The target is an ABM domain-containing protein from Actinomycetes: MSVVKINVLTVPAEQRETLEQRFASRAGAVENSDGFEWFELLRPVEGTDQYLVYTRWRDEAAFQAWMEGPMKASHQGQGGGERPKPASSSAAVWTFEVVQQAAPPAPEGA

The starting design is a 73-residue minibinder: LSLYERFMAALKELARGNPRALRAFYDYAFQGLNLAILYEGLEDDPEARREFRRELNAIYRRAEREIRRILAQ

In silico complex, binder last:
């Protein structure tokens, strides 16, 4: 049963673009992992002021295996180019099982 | 970044042998990873390093408390 892991971030309004750029610059890193299903960075519009880092995995084991990869990977030597300010305080992680999902039908002309 | 690695190693060792505690460990490690992403490229800024350390310590304390609570059950 698919598992959703969401990191909840409180981000000051003046830091929103910086946060979005940070996650955009890391695009492509997670989707090659075995058992990865979906990623979205969700910007709050109404009802909350928190961003959600949404990830979906085939199961808990797939998520945990992915966490082992980044914890062992190099994390230095990236010249970001820009000098962004820190964007986030306070976080929570929410975990869900996916009990129902739907997608639009595949295009006919494939 | 060795600070993140040391914190996560200590928490993982604390949670070893208990599946519920390990799940909590990985969830908190995910918080720390996303925090590290936000501070990437700010190694030259002493204020940013101090804030990262402060926030990472907060994650570590919450994680340790939760893991110990699970182990006490």

The site spans target strands carrying K5, N7 and V93, helices carrying F23, R26, W66, M67 and E68, and loops around M71 and P86. The binder lays helix 2 across it. Every structure and binding verdict here is predicted from a model, not measured. Each design changes the parent sequence, the best binder so far.

What does I37D do in helix 2?

Result: It scores far below the parent sequence. Isoleucine rests against target F23 and R26, whereas the aspartate design has no reliable placement. Putting a charge in this partly hydrophobic spot is probably costly, despite the nearby arginine.

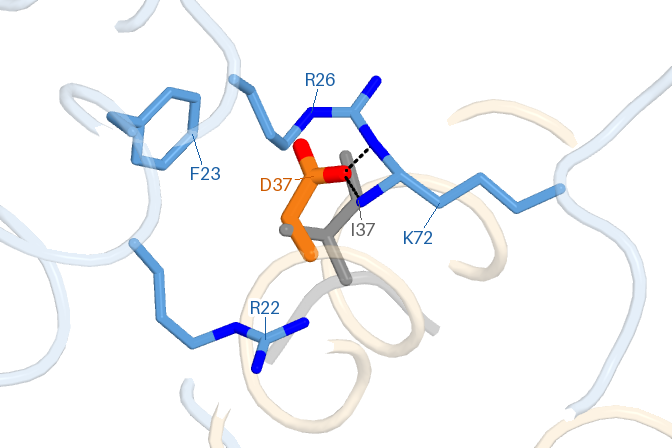
I37D, with the old side chain gray, the new one orange, and target R22, F23, R26 and K72 blue. Dashes in these pictures mark polar contacts in a single prediction; the text goes by what most predictions agree on, which may be fewer bonds.

How does R23V, also in helix 2, fare?

Result: It scores about level and is not kept. Valine touches target E60 just as arginine does, suggesting that the positive charge adds little here.

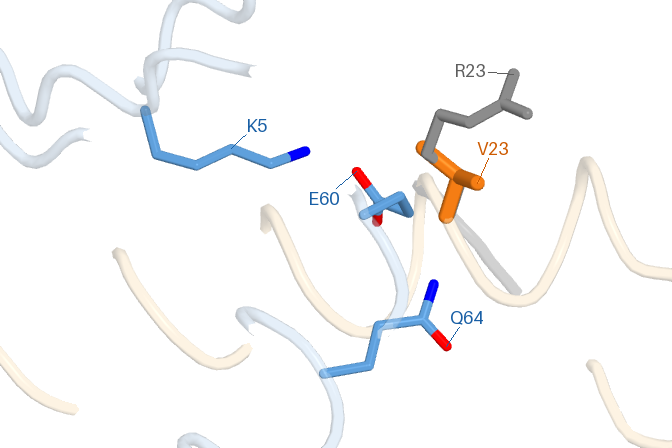
R23V with target K5, E60 and Q64.

What about E51D in helix 3?

Result: This design outperforms the parent sequence in silico and replaces it. Glutamate only grazes target P86, and the shorter aspartate keeps the charge but has no consistent partner in this model. The contacts do not explain the gain.

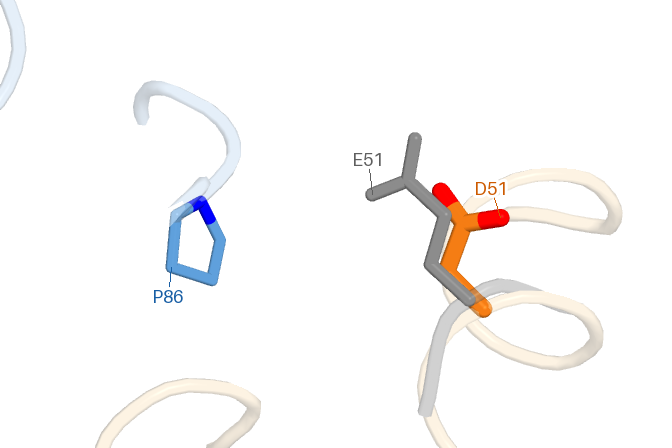
E51D with target P86.

What follows from F30Y, midway along helix 2?

Result: It underperforms in silico. The ring still meets target F63, W66, M67 and V93 but leaves K5 and N7. Binder M8, F25 and Y26 lose target M71, while binder L33 gains it. The added hydroxyl may shift the fit in this largely hydrophobic patch.

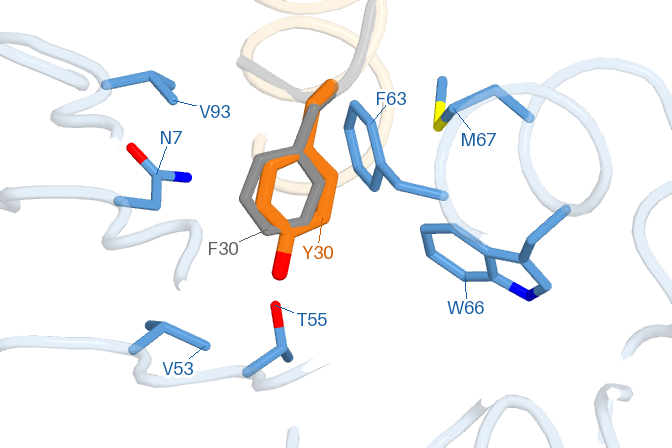
F30Y with target N7, F63, W66, M67 and V93.

How do Q31S and L38K in helix 2 combine with L42Q in the following loop?

Result: Together they score far below the parent sequence. Binder S31 hydrogen-bonds to target N7, and binder Q42 retains contact with target P86. Lysine 38 trades leucine's packing against target L19 and S88 for a hydrogen bond to the S88 backbone. New polar bonds may not repay the lost hydrophobic surface, though no change is isolated.

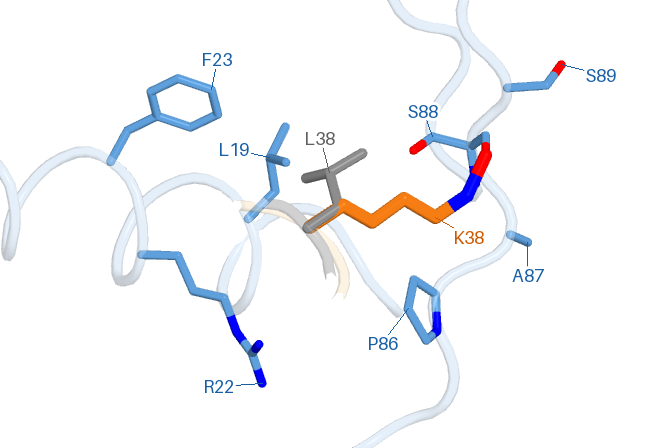
L38K with target L19, F23 and S88.

What does E5F do in helix 1?

Result: It is predicted to destabilize the complex. Glutamate skims target M71, K72 and A73, and phenylalanine settles against M71 and K72. However, binder D27 loses target V93 and binder A29 loses target M71, so the ring may disturb the seating of helix 2.

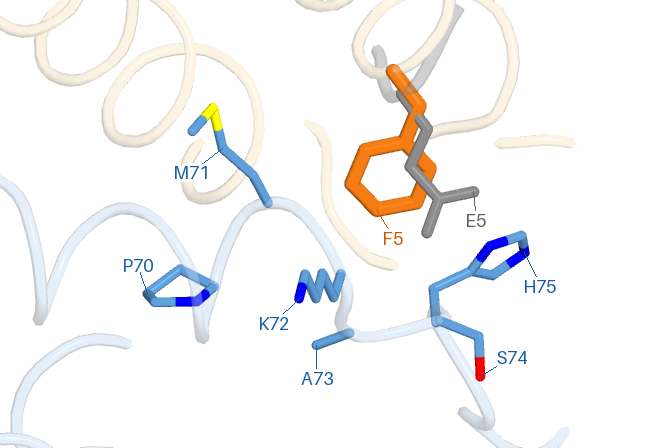
E5F with target M71, K72 and A73.

How does Y26R in helix 2 compare?

Result: It underperforms badly in silico. Tyrosine lies against target Q64, M67, E68 and M71 and hydrogen-bonds to E68. With arginine, no dependable bound arrangement emerges. A charge complementary to E68 apparently cannot replace the ring and its hydroxyl.

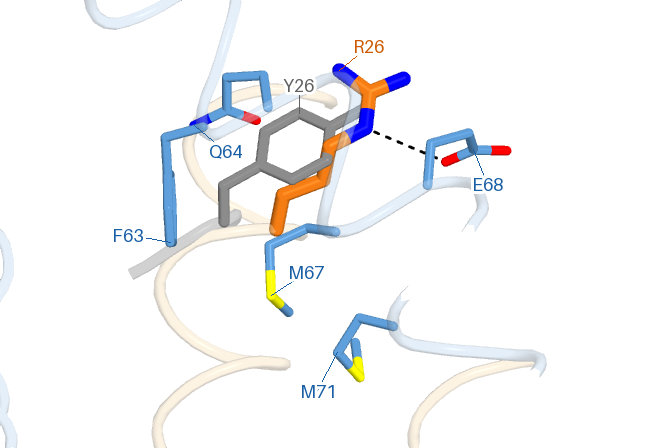
Y26R with target Q64, M67, E68 and M71.

What happens with D45Y in the loop after helix 2?

Result: The design scores below the parent sequence. Aspartate has no regular partner, while tyrosine leans on target R83 and hydrogen-bonds to the target's G81 backbone. Binder A29 loses target M71, but the contacts offer no clear explanation.

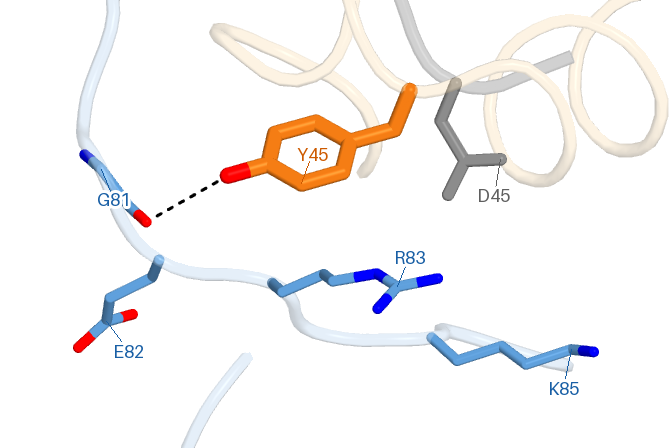
D45Y with target G81 and R83.

What comes of K12Y, Y26F and E55R, one in each helix?

Result: The set is predicted to destabilize the complex greatly, and the binder's position becomes uncertain. It removes both the lysine that forms a salt bridge with target E68 and the hydroxyl that hydrogen-bonds to it. Binder E55 only brushes target S88 and S89. Losing the E68 links is a plausible cause, but the changes cannot be separated.

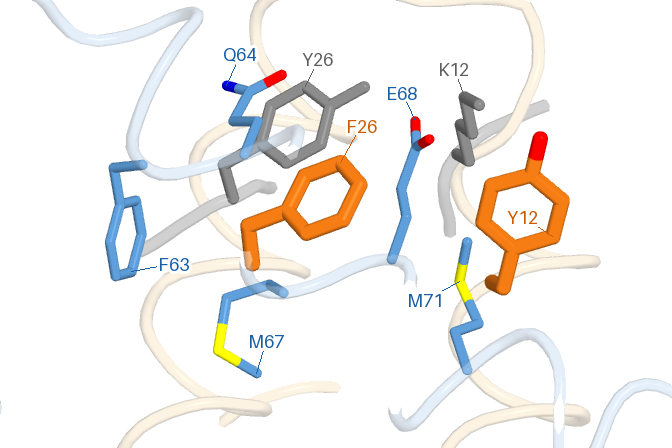
Y26F and K12Y with target Q64, M67, E68 and M71.

And Y4V in helix 1?

Result: It underperforms in silico. Tyrosine reaches target M71, but valine makes no lasting contact, and binder A29 also loses M71. Valine is probably too short to cover this edge of the site.

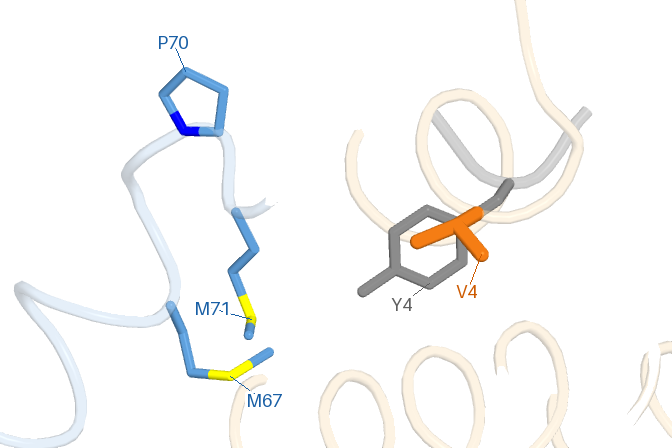
Y4V with target M67, P70 and M71.

What is the effect of the loop change E40Q?

Result: Predicted stability is about the same, and the parent sequence stays. Glutamine keeps the backbone hydrogen bond to target R22 but gives up the salt bridge with target R26 and the contact with G77. That salt bridge seems dispensable.

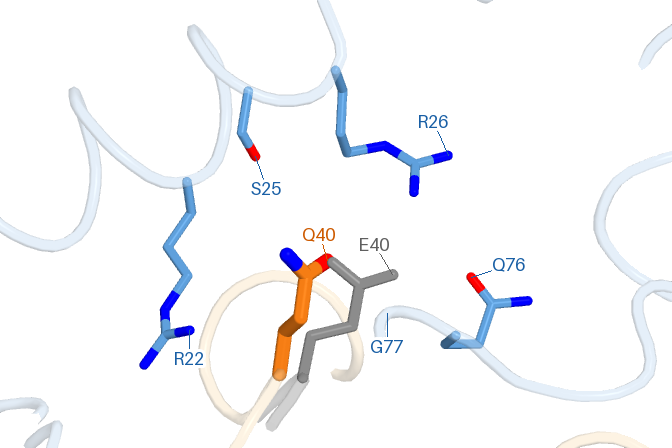
E40Q with target R22, R26 and G77.

How does A29M in helix 2 fare?

Result: It scores below the parent sequence. Alanine touches target M71, whereas methionine meets target M67, and binder Y4, M8 and F25 all lose M71. The extra bulk may push these surfaces apart.

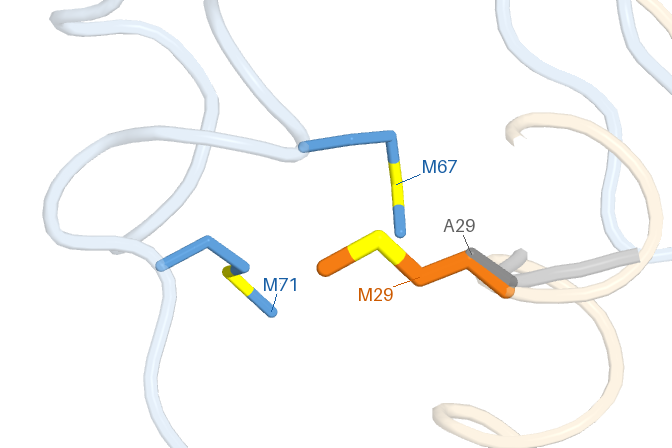
A29M with target M67 and M71.

What does N34M do, further along helix 2?

Result: It is predicted to stabilize the complex and joins E51D in the parent sequence. Asparagine contacts target N7 and F23, and methionine extends this to L9 and V53. Binder F30 also gains a backbone hydrogen bond to target N7. A longer, flexible nonpolar chain probably fills this hollow better, even though binder F25, Y26 and A29 lose target M71.

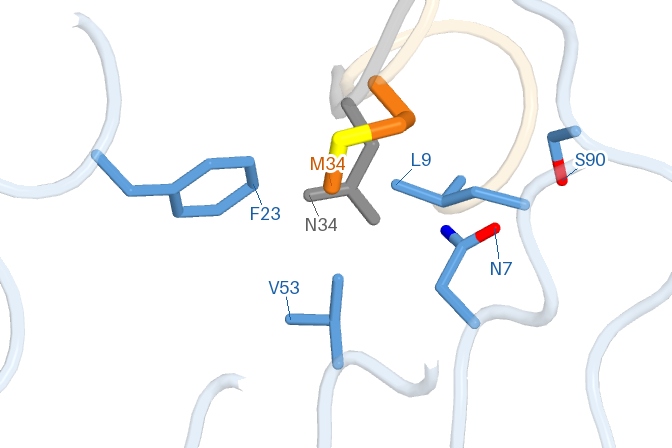
N34M with target N7, L9, F23 and V53.

What about Y26R and M34R in helix 2, with D44L in the loop?

Result: This design falls far below the parent sequence in silico and cannot be placed reliably. It removes the tyrosine beside target E68 and puts a charge where methionine meets target L9, F23 and V53. Binder D44 has no regular contact to lose. Y26R alone already scores very poorly, so the cost of the others is unknown.

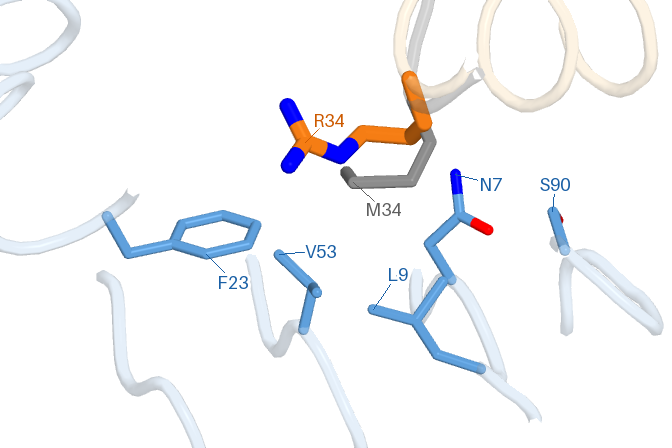
M34R laid onto the parent's pose, with target N7, L9, F23 and V53.

How does L35P in helix 2 compare?

Result: It roughly ties in silico and is not carried forward. Leucine scarcely reaches target S88, and proline has no persistent contact. Proline often disrupts helices, and the contacts do not show why it is tolerated here.

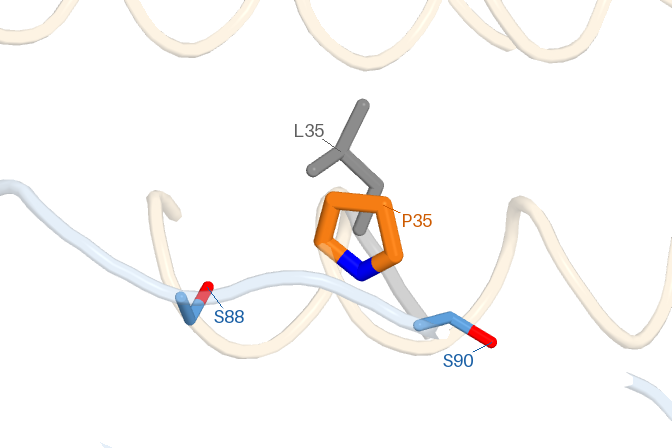
L35P with target S88 and S90.

What happens with Q31L in the same helix?

Result: It scores on a par with the parent sequence, which stays. Glutamine lies against target S90 and A92, and leucine against A91, A92 and V93. Binder F25 and Y26 regain target M71 without evident benefit. This strand surface seems to accept either side chain.

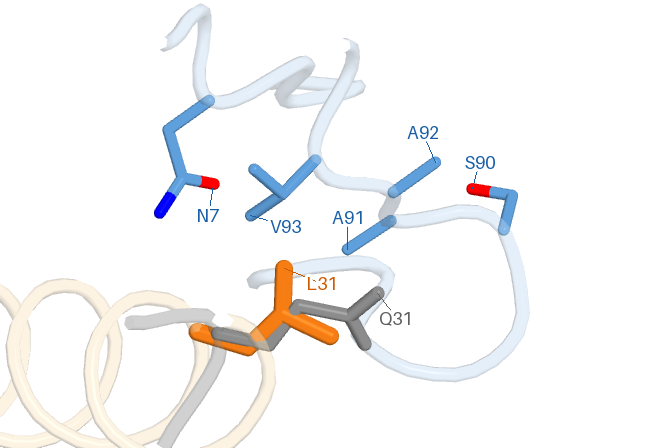
Q31L with target S90, A91, A92 and V93.

How do L22Y and F30Y in helix 2 combine with L42Y in the loop?

Result: The design scores above the parent sequence, and all three changes are kept. Binder position 22 has no stable contact before or after. Binder Y30 keeps phenylalanine's contacts except target K5. Where leucine 42 touches target R83 and P86, tyrosine lies along P84, K85 and P86 and hydrogen-bonds to the P84 backbone. That loop contact may supply the gain, since F30Y alone underperforms in an earlier parent, but no design isolates it.

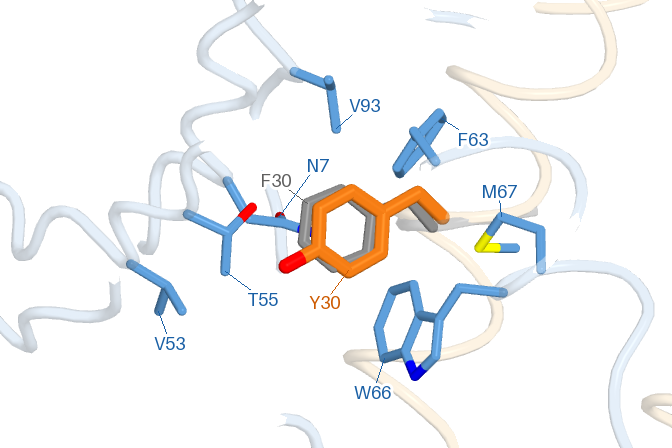
F30Y with target N7, F63, W66, M67 and V93.

What does A9D do in helix 1?

Result: The prediction hardly moves, and the change is dropped. Neither residue steadily engages the target, which probably explains why a charge is tolerated.

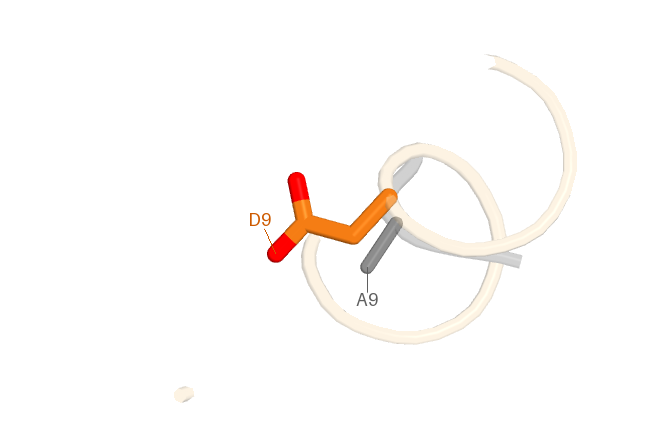
A9D, with no target residue close enough to draw.

What follows from Y30F in helix 2, with G41A and Y42L in the loop?

Result: The design underperforms by a wide margin in silico. Binder F30 regains target K5, but binder L42 lacks the hydrogen bond to target P84, and binder A41 loses glycine's backbone pairing with target G79. Binder E40's bond to target R22 also goes, as does a salt bridge that binder D51 now makes with target K85. Since the other changes restore earlier residues, G41A is a suspect: glycine allows backbone shapes that alanine resists. It is not tested alone.

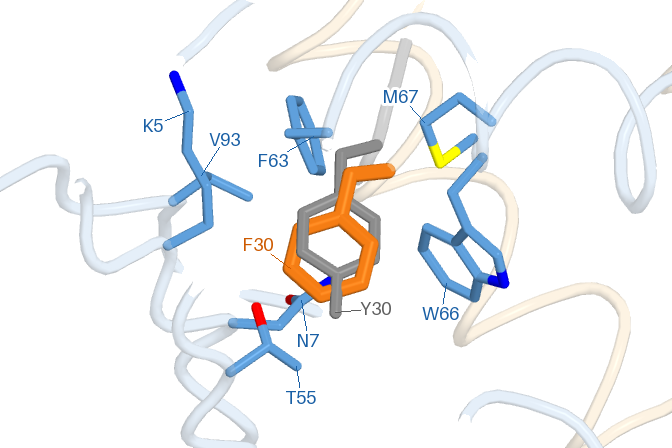
Y30F with target K5, N7, F63, W66, M67 and V93.

Which design comes out best overall?

The one carrying L22Y, F30Y, N34M, L42Y and E51D, which scores far above the start: LSLYERFMAALKELARGNPRAYRAFYDYAYQGLMLAILYEGYEDDPEARRDFRRELNAIYRRAEREIRRILAQ

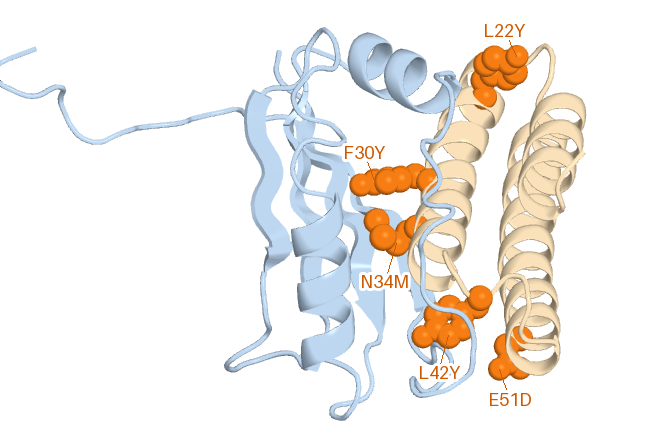
The final complex, with the target pale blue, the binder pale orange and side chains that differ from the start as orange spheres.

What does this target want from a binder?

The predictions favor a helix 2 with a mostly hydrophobic face: tyrosine at 26 beside target M67 and E68, an aromatic ring at 30 against target F63 and W66, methionine at 34 reaching target L9 and V53, and nonpolar residues at 37 and probably 38. Modeled salt bridges flank this face, from binder K12 to target E68 and from binder D27 to target K5.

Against the target's G79 to P86 loop, they favor aspartate at binder position 51 and, on evidence from combined changes, glycine at 41 and tyrosine at 42. Binder positions 9, 23, 35 and 40 tolerate the changes tried, and 31 accepts leucine. The predictions argue against arginine at 26, aspartate at 37, valine at 4 and added bulk at 5, 29 or 45, even where that bulk makes new contacts.